# Side-chain changes in a nanobody designed against a helix-turn-helix protein

The target was a helix-turn-helix domain-containing protein from Burkholderiales. The site combined two helical segments with neighbouring strand and loop residues and an extended stretch near the C-terminus.

Target sequence: MANGRRGRSKRDLSREPGGFVAMPWLVMDSTAYLNLSHTARSLLLELARQLRPDNNGQLLASRAHLLKRGWRSADVIDRAKRELLNSELIVETVKGHRPNKASWFAVTWRLLDHHPSYDAGVQSTFRRGAYSQIQNAALSPSDGPKSI

Starting nanobody: QVQLVESGGGLVQAGGSLRLACIASGRTSDIYRMAWFRQAPGKEREFVAAIAWVGNFAYYGESVKGRFTISRDNAKNTVYLQMNRLKPEDTAVYFCAANTTPTIFYLSPDAVDFWGQGTQVTVSS

Modelled complex:
């Protein structure tokens, strides 16, 4: 979207109020994204829904948060999170621990926003576009992809 | 708590192929990624390739891209490295590596949680 030609209208009456989630086509066409399960794509959308201009690195995927969003199974959530981390579409910026500390996440198609609480090494090694280097893994001839 | 044992190393002529295997045992359900690193004499360990333990996600170092293929067989807790069109520069000890935490540093040896003992690959002219 071209910024700077005109300010955005406070109301765009051609759209529902309240904003939207911007998902770049490069992300959606990437091997990393295309290889996600549908459940992991849904979790990615929940993380992207939380994005504001200054909070990439503080996104939540805790069970408590996702229950309010209609997710029910801890196992489903954990697998979806694991897929997203393995795809490099997200990174864990703060490792949480039970009962009172949630993990934080960033998406990798945006710059990481600055925050003093990130785990050591996160800010220095974060790489915008990390997902773009993901390729298909070769699978063993004796075993096709297994459904979870 | 994860143990890694490599095999398949050896001597091969330039242009040849080898297939390395790494068998994981112990708490293998904790594995996020498996990887291969290599170390030539007098040099630091260099990232070669990585594969996610779950899902279809792989990544290759630039010097091996297009020549090496990483794969896995989770039923056997095994990761493979198919090395084709080998060059003398590929001569090194190859190490299997595992991460049990989701880290963005998997290209760095410092981020590895468990190492195998290594297997020697020697590529002659």
């Amino acid at each position: 979207m071209a910024n700077g030609r005109r300010g955005r209208s406070k109301r765009d009456l051609s759209r529902e109020p309240g904003g939207f989630v911007a998902m770049p086509w490069l992300v959606m066409d990437s091997t990393a994204y295309l290889n996600l399960s549908h459940t992991a794509r849904s979790l990615l959308l929940e993380l992207a829904r939380q994005l504001r201009p200054d909070n990439n690195g503080q996104l939540l995927a805790s069970r408590a948060h996702l229950l309010k969003r209609g997710w029910r199974s801890a196992d489903v959530i954990d697998r979806a999170k694991r897929e997203l981390l393995n795809s490099e579409l997200i990174v864990e910026t703060v490792k949480g621990h039970r009962p009172n500390k949630a993990s934080w996440f960033a998406v990798t198609w945006r710059l990481l926003d600055h925050h003093p609480s990130y785990d050591a090494g996160v800010q220095s090694t974060f790489r915008r576009g990390a997902y773009s280097q993901i390729q298909n893994a070769a699978l063993s001839p004796s075993d096709g992809p297994k459904s979870i | 708590q994860v143990q890694l044992v490599e095999s398949g190393g050896g001597l091969v002529q330039a242009g040849g192929s080898l297939r390395l295997a790494c068998i994981a045992s112990g708490r293998t359900s904790d594995i996020y990624r498996m990887a291969w690193f290599r170390q030539a004499p007098g040099k630091e360990r260099e990232f070669v390739a990585a594969i996610a333990w779950v899902g279809n996600f792989a990544y290759y170092g630039e010097s091996v891209k297009g020549r090496f293929t990483i794969s896995r067989d989770n039923a056997k807790n095994t990761v493979y490295l198919q090395m084709n069109r080998l060059k003398p520069e590929d001569t090194a000890v190859y190490f299997c590596a595992a991460n049990t935490t989701p880290t963005i540093f998997y290209l760095s040896p410092d981020a590895v949680d468990f190492w195998g003992q290594g297997t020697q690959v020697t590529v002659s002219s």

Binding was never measured; all structures and effects described here were computed. Each candidate was made from, and compared with, the best design so far, called the reference. Numbering is sequential along each chain and follows no antibody scheme. Changed residues belong to the binder, and the residues they touch belong to the target.

## 1. I104Q

Ile104, in CDR3, lay against Val91 and Thr125. In the I104Q variant, the predicted bond with the target was stronger, and this candidate became the reference. Gln104 retained only Val91, while the binder's Tyr59 reached Ile134 and two hydrogen bonds elsewhere disappeared. A polar amide may suit this position, but the contacts did not explain the gain.

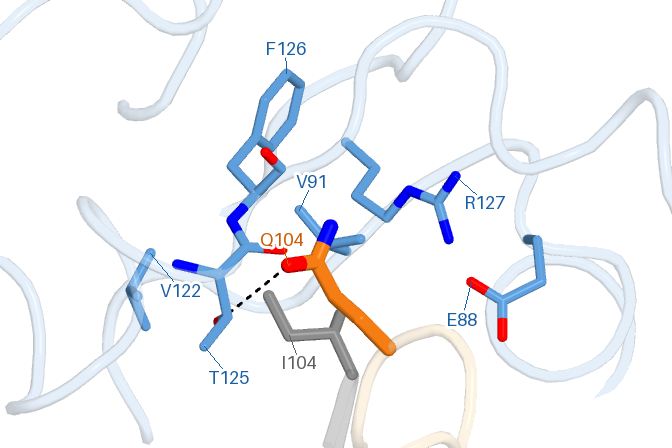
I104Q near Val91, Thr125 and Arg127, with the old side chain gray, the new one orange and target residues blue. Throughout, dashed lines are the polar contacts of just the one model drawn; some don't hold up in repeat predictions, and the text doesn't count them.

## 2. F105Y

Phe105, in CDR3, only grazed Glu88 and Arg127. Following F105Y, the binder was expected to bind about as tightly as the reference, which stayed in place. Tyr105 hydrogen-bonded to Thr125 and the backbone of Gly121 and Val122, perhaps merely replacing bonds to water.

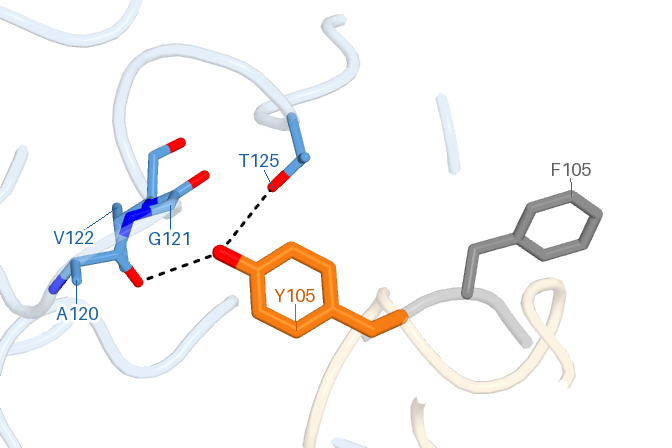
F105Y near Gly121, Val122 and Thr125, with the old binder laid onto the new pose.

## 3. V54I

Val54, in CDR2, hydrogen-bonded to Asn86 through its backbone. With V54I installed, the candidate was modelled as an equivalent binder and was not adopted. Ile54 kept that bond and leaned on Arg82, suggesting room for an extra carbon but little reward.

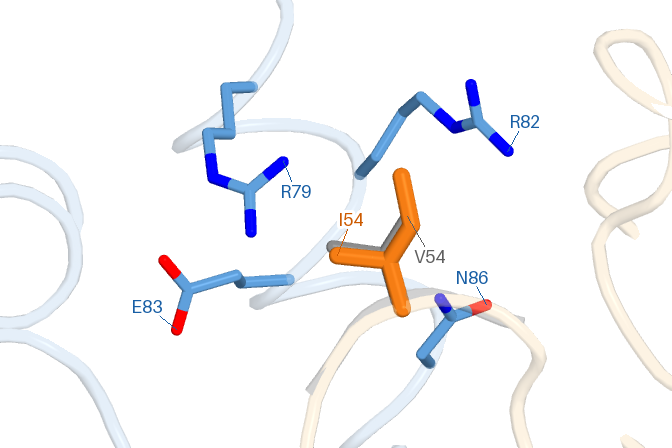
V54I beside Arg82 and Asn86.

## 4. F57L

Phe57, in CDR2, nestled among Ala32, Asn35, Leu36, Glu83, Asn86, Ser87 and Ile134. F57L greatly weakened predicted binding and was discarded. No reliable bound arrangement emerged. Leucine is also hydrophobic, but probably could not fill this pocket as the broad, flat ring did.

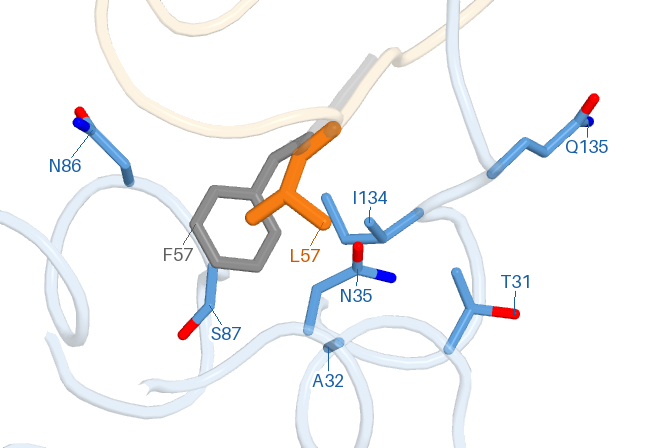
F57L among Ala32, Asn35, Asn86 and Ile134.

## 5. I51F, Q104F and F105I

Ile51, in CDR2, touched Ala137, Gln104 touched Val91, and Phe105 brushed Glu88 and Arg127. The variant's computed binding fell far short of the reference, which stood. Its placement was uncertain; the new rings might have crowded the interface, but no single change could be blamed.

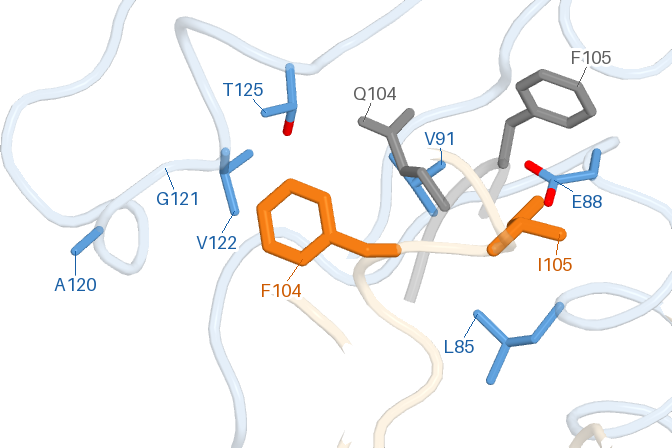
Q104F and F105I near Glu88, Val91 and Thr125, with the variant laid onto the earlier pose.

## 6. S29R, F57L and P102S

The backbone of Ser29, in CDR1, bonded to Arg82, Phe57 filled its pocket, and Pro102, in CDR3, met Leu85 and Glu92. In this variant, the predicted association was far weaker, and it was dropped. No dependable pose was found. F57L had done as much alone, so little was learned about its companions.

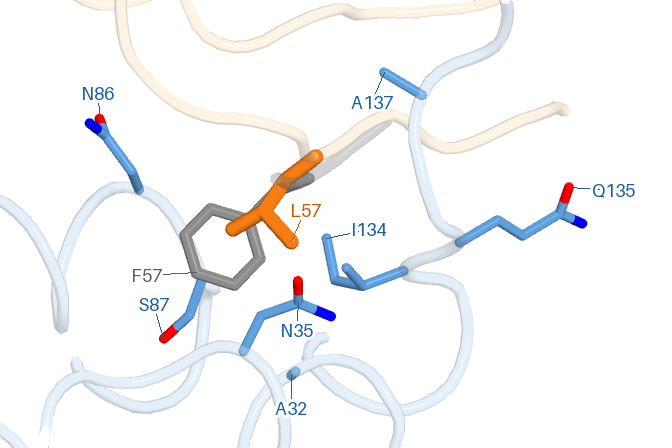
F57L near Ala32, Asn86 and Ile134.

## 7. S29D, V54I and N56G

Ser29 and Val54 made backbone bonds to Arg82 and Asn86, respectively. Asn56, in CDR2, hydrogen-bonded to Asn35, Asn136 and the Ala137 backbone. Following these changes, the binder was expected to bind much less tightly and was set aside. Its position was unresolved. With V54I tolerated alone, loss of the Asn56 amide was a plausible cause, although Asp29 could have contributed.

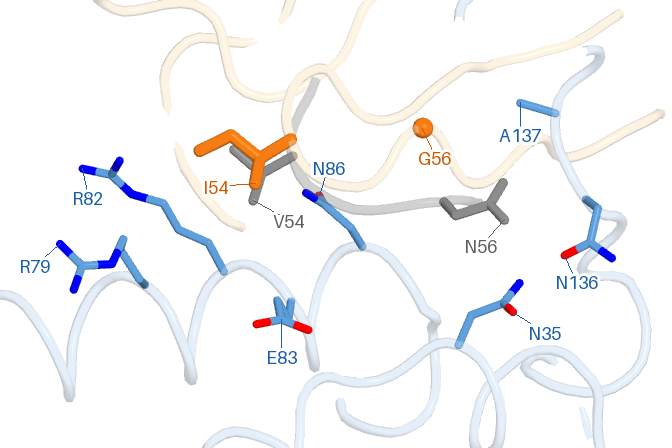
N56G and V54I near Asn35, Arg82, Asn86 and Asn136.

## 8. N56H, A58Y and Q104Y

Asn56 bridged Asn35 and Asn136, Gln104 touched Val91, and Ala58, in CDR2, paired backbones with Gln135 while contacting Ala137. With all three changes installed, the candidate was modelled as a far inferior binder and was rejected. It lacked a credible pose, possibly because rings at 56 and 58 obstructed the close approach that backbone pairing requires.

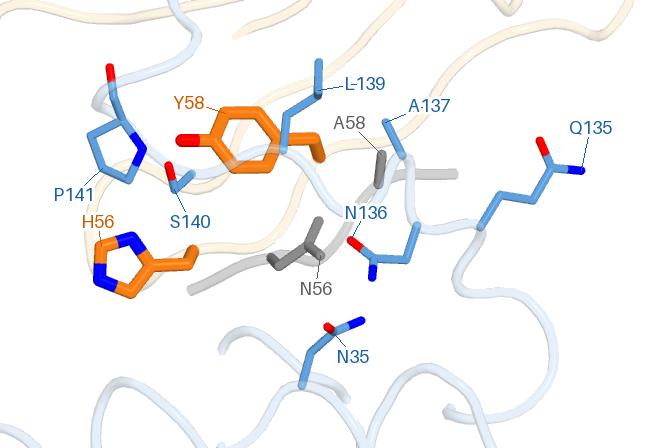
A58Y and N56H near Asn35, Gln135, Asn136 and Ala137.

## 9. P102A

Pro102 rested on Leu85 and Glu92. P102A left predicted binding essentially as it was, and the reference was retained. Ala102 still touched Leu85, so neither the rigid proline ring nor its Glu92 contact seemed essential.

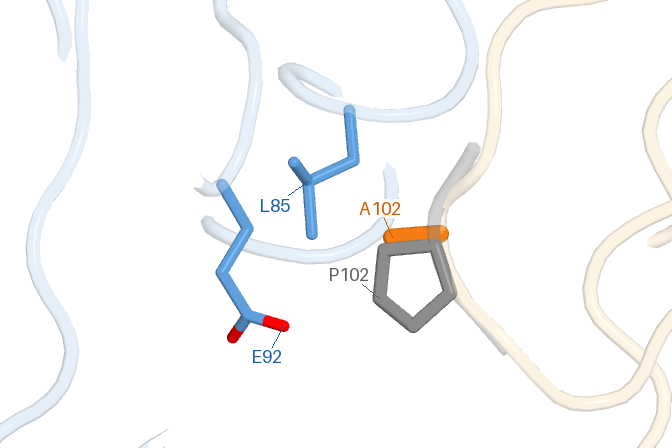
P102A beside Leu85 and Glu92.

## 10. Y32F, V54I and Y106R

Tyr32, in CDR1, lay against Arg82, Val54 bonded to Asn86, and Tyr106, in CDR3, had no persistent partner. The variant's computed binding outperformed the reference, and all three changes were carried forward.

Phe32 settled on Leu85 and Asn86, and Ile54 added contacts with Arg82 and Glu83. Arg106 bonded to the Thr125 backbone despite the like charge of nearby Arg127. Elsewhere, the binder's Tyr59 bonded to Glu88 and its Ile70 regained backbone pairing with Ala138, while its Arg33 and Asn56 lost some contacts. Better nonpolar packing on the helix may have helped, but the credit could not be divided.

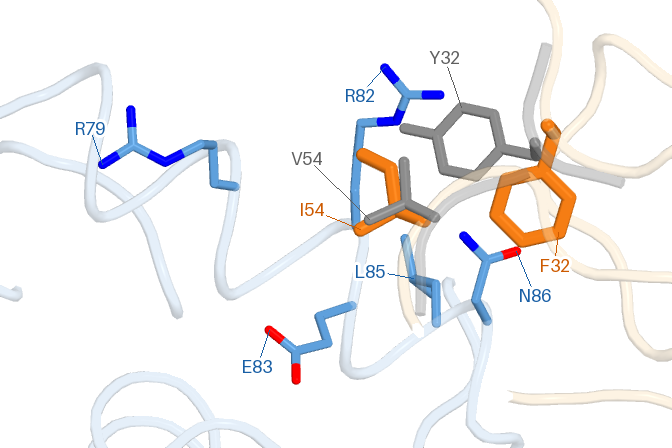
V54I and Y32F along Arg82, Glu83, Leu85 and Asn86.

## 11. I51T, F57D and R106Y

Ile51 touched Ala137, Phe57 occupied its pocket, and Arg106 bonded to Thr125. In this variant, the predicted interaction was far weaker, and the reference stood. No trustworthy complex emerged. Asp57 was the likeliest cause, since it would put a small, charged group in place of the ring near acidic Glu83.

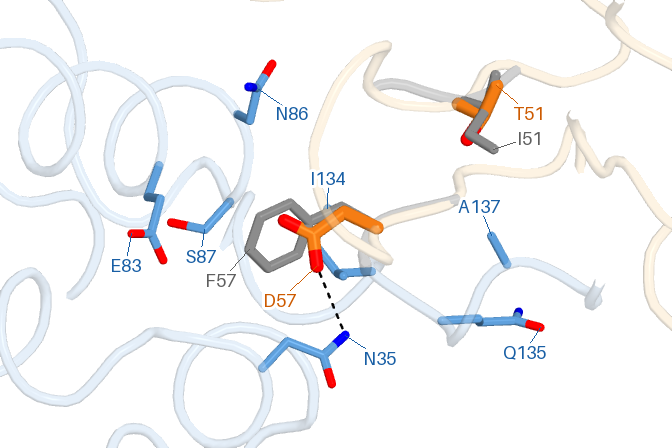
F57D and I51T near Glu83, Asn86, Ile134 and Ala137.

## 12. I54V, F57Y and Y59F

Ile54 contacted Arg82, Glu83 and Asn86, and Phe57 sat in its pocket. Tyr59, in CDR2, bonded to Glu88 and touched Ile134. Following these changes, the binder was expected to hold the target much less tightly and was not kept.

Tyr57 bonded to the Ala32 backbone but lacked the Leu36 and Glu83 contacts. Val54 also lost Glu83, Phe59 lost its hydrogen bond, and backbone pairing with Ala138 disappeared. The added hydroxyl may have displaced the ring at 57, though that change was not isolated.

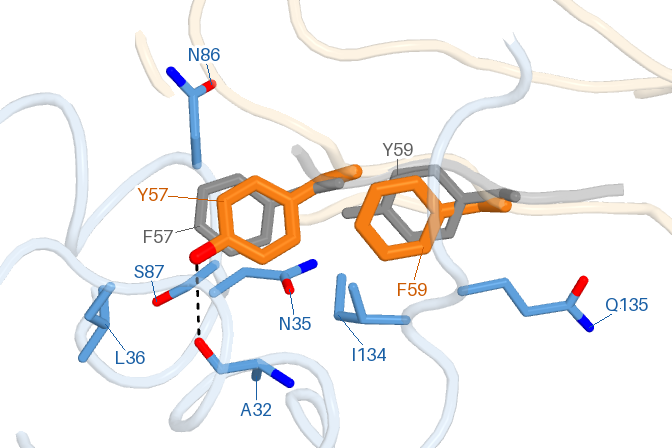
F57Y and Y59F near Ala32, Leu36, Asn86 and Ile134.

## 13. W53V, Q104A and R106Y

Trp53, in CDR2, skimmed Arg82 and Asn86. Gln104 now bonded to the Arg127 backbone besides touching Val91, and Arg106 bonded to Thr125. With the three changes installed, the candidate was modelled as a much poorer binder and was discarded. Val53 and Ala104 had no lasting contacts, Tyr106 only brushed Glu88, and the binder's Tyr59 and Phe105 lost bonds to Glu88. A loosened CDR3 was one plausible explanation.

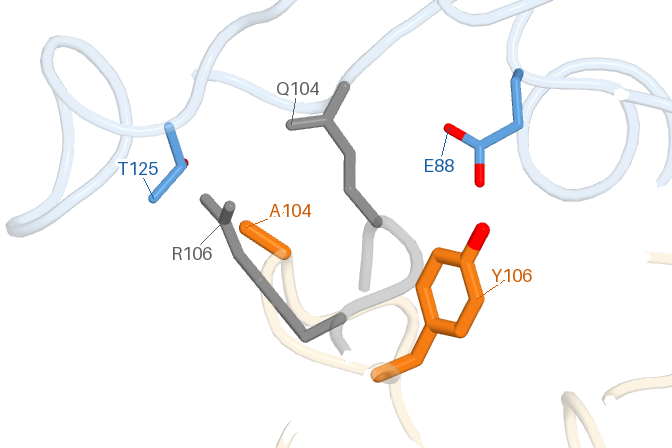
Q104A and R106Y near Glu88 and Thr125, with the old binder laid onto the new pose.

## 14. Y59F, N99M and P102A

Tyr59 bonded to Glu88 and touched Ile134. In CDR3, Asn99 had no steady partner and Pro102 lightly met Leu85 and Glu92. Together, these changes strengthened predicted binding, and the candidate became the reference.

Phe59 remained against Glu88 and Ile134 without the hydrogen bond, Met99 made no stable contact, and Ala102 grazed Leu85. These contacts did not explain the improvement. They did suggest that the hydroxyl at 59 was dispensable, pointing further to Tyr57 as the problem in candidate 12.

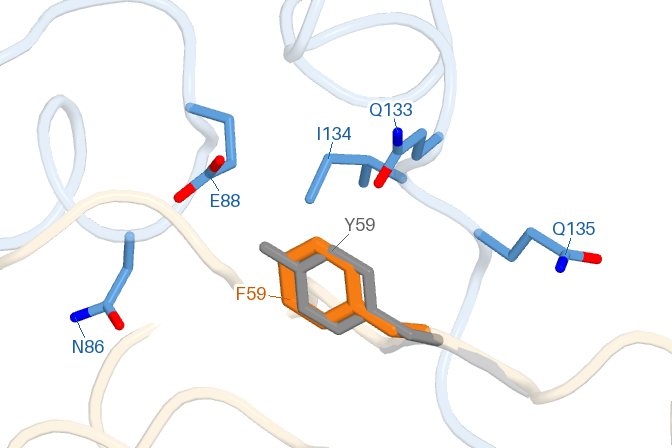
Y59F beside Glu88 and Ile134.

## 15. F32L

Phe32 covered Leu85 and Asn86. The F32L variant's computed binding underperformed the reference, so phenylalanine stayed. Leu32 shifted to Arg82 and made a backbone bond to Asn86. The binder's Ser29 and Arg33 gained hydrogen bonds, but its Ile70 lost the pairing with Ala138. The new bonds apparently did not compensate for this and the missing aromatic surface.

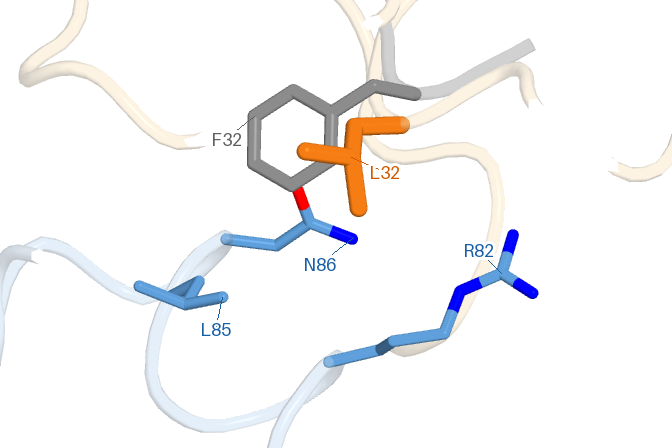
F32L near Arg82, Leu85 and Asn86.

## 16. A52L, N56E and R106E

Ala52, in CDR2, sat against Asn86, Asn56 bonded to Asn35, Asn136 and Ala137, and Arg106 by now only brushed Arg127. In this variant, the predicted attachment was far weaker, and it was rejected. No convincing pose was obtained. Leu52 may have been too bulky, or Glu56 unsuitable because its carboxylate cannot donate hydrogen bonds.

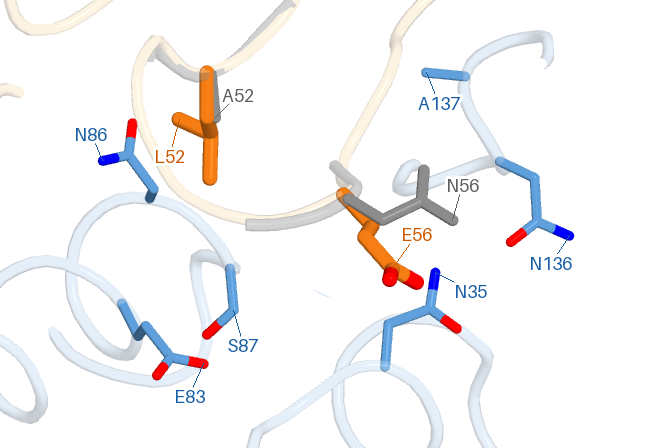
N56E and A52L near Asn35, Asn86 and Asn136, with the variant laid onto the earlier pose.

## 17. A52H, N56Q and F105Q

Ala52 touched Asn86, Asn56 held its polar network, and the Phe105 backbone bonded to Glu88 and Arg127. Following these changes, the binder was expected to bind far less tightly, and the reference remained. The binding mode was unresolved. Glutamine preserves the amide but extends its reach, which, like the larger His52, may not have fitted.

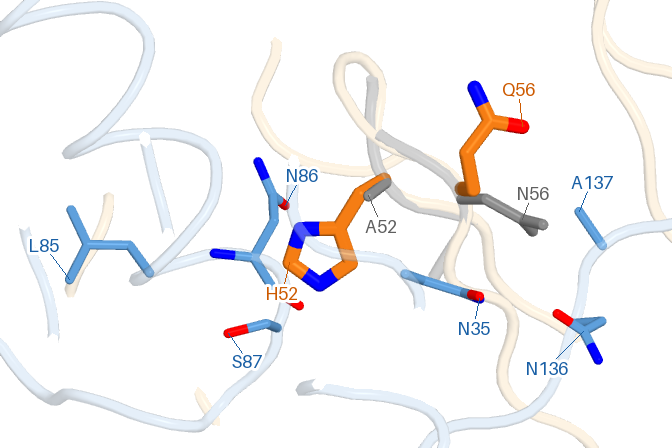
N56Q and A52H near Asn35, Asn86 and Asn136, with the variant laid onto the earlier pose.

## What the target wanted from a binder

Candidate 14 was the best overall, carrying Y32F, V54I, Y59F, N99M, P102A, I104Q and Y106R. Its interface was modelled with confidence, and its predicted binding was far stronger than that of the starting design.

Final nanobody: QVQLVESGGGLVQAGGSLRLACIASGRTSDIFRMAWFRQAPGKEREFVAAIAWIGNFAFYGESVKGRFTISRDNAKNTVYLQMNRLKPEDTAVYFCAAMTTATQFRLSPDAVDFWGQGTQVTVSS

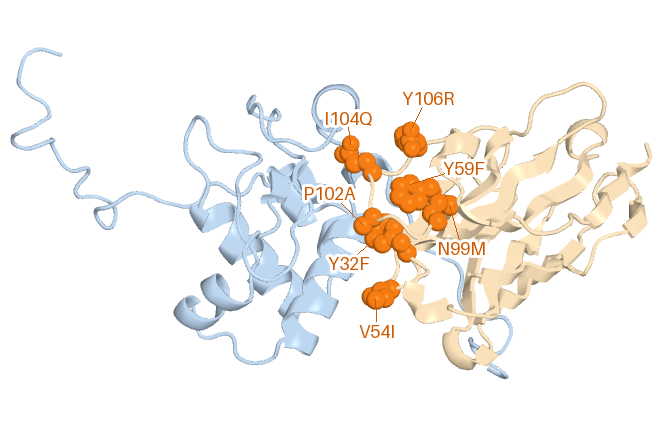
The final complex, with the target pale blue, the binder pale orange and side chains that differ from the start as orange spheres.

The predictions favored an interface centred on CDR2, with the binder's Phe57 filling the pocket between the target's helices and Ile134. Beside it, they favored the short amide of Asn56 and small residues at 52 and 58, although those positions were changed only in combinations. Backbone bonds from the binder's Ala58 and Ile70 held the target's Gln135 and Ala138.

Around this core, the favored binder placed an aromatic ring at 32 over Leu85 and Asn86, another at 59 against Ile134, a branched hydrophobic residue at 54 beside Arg82, and Arg33 in a salt bridge with Glu88. Glutamine was preferred to isoleucine at 104, while 102 tolerated alanine and 105 tyrosine.

The predictions argued against leucine at 32 or 57 and, less directly, against polar groups at 57, replacement of Asn56, and bulk at 52 or 58. Added hydrogen bonds alone were no assurance of tighter predicted binding.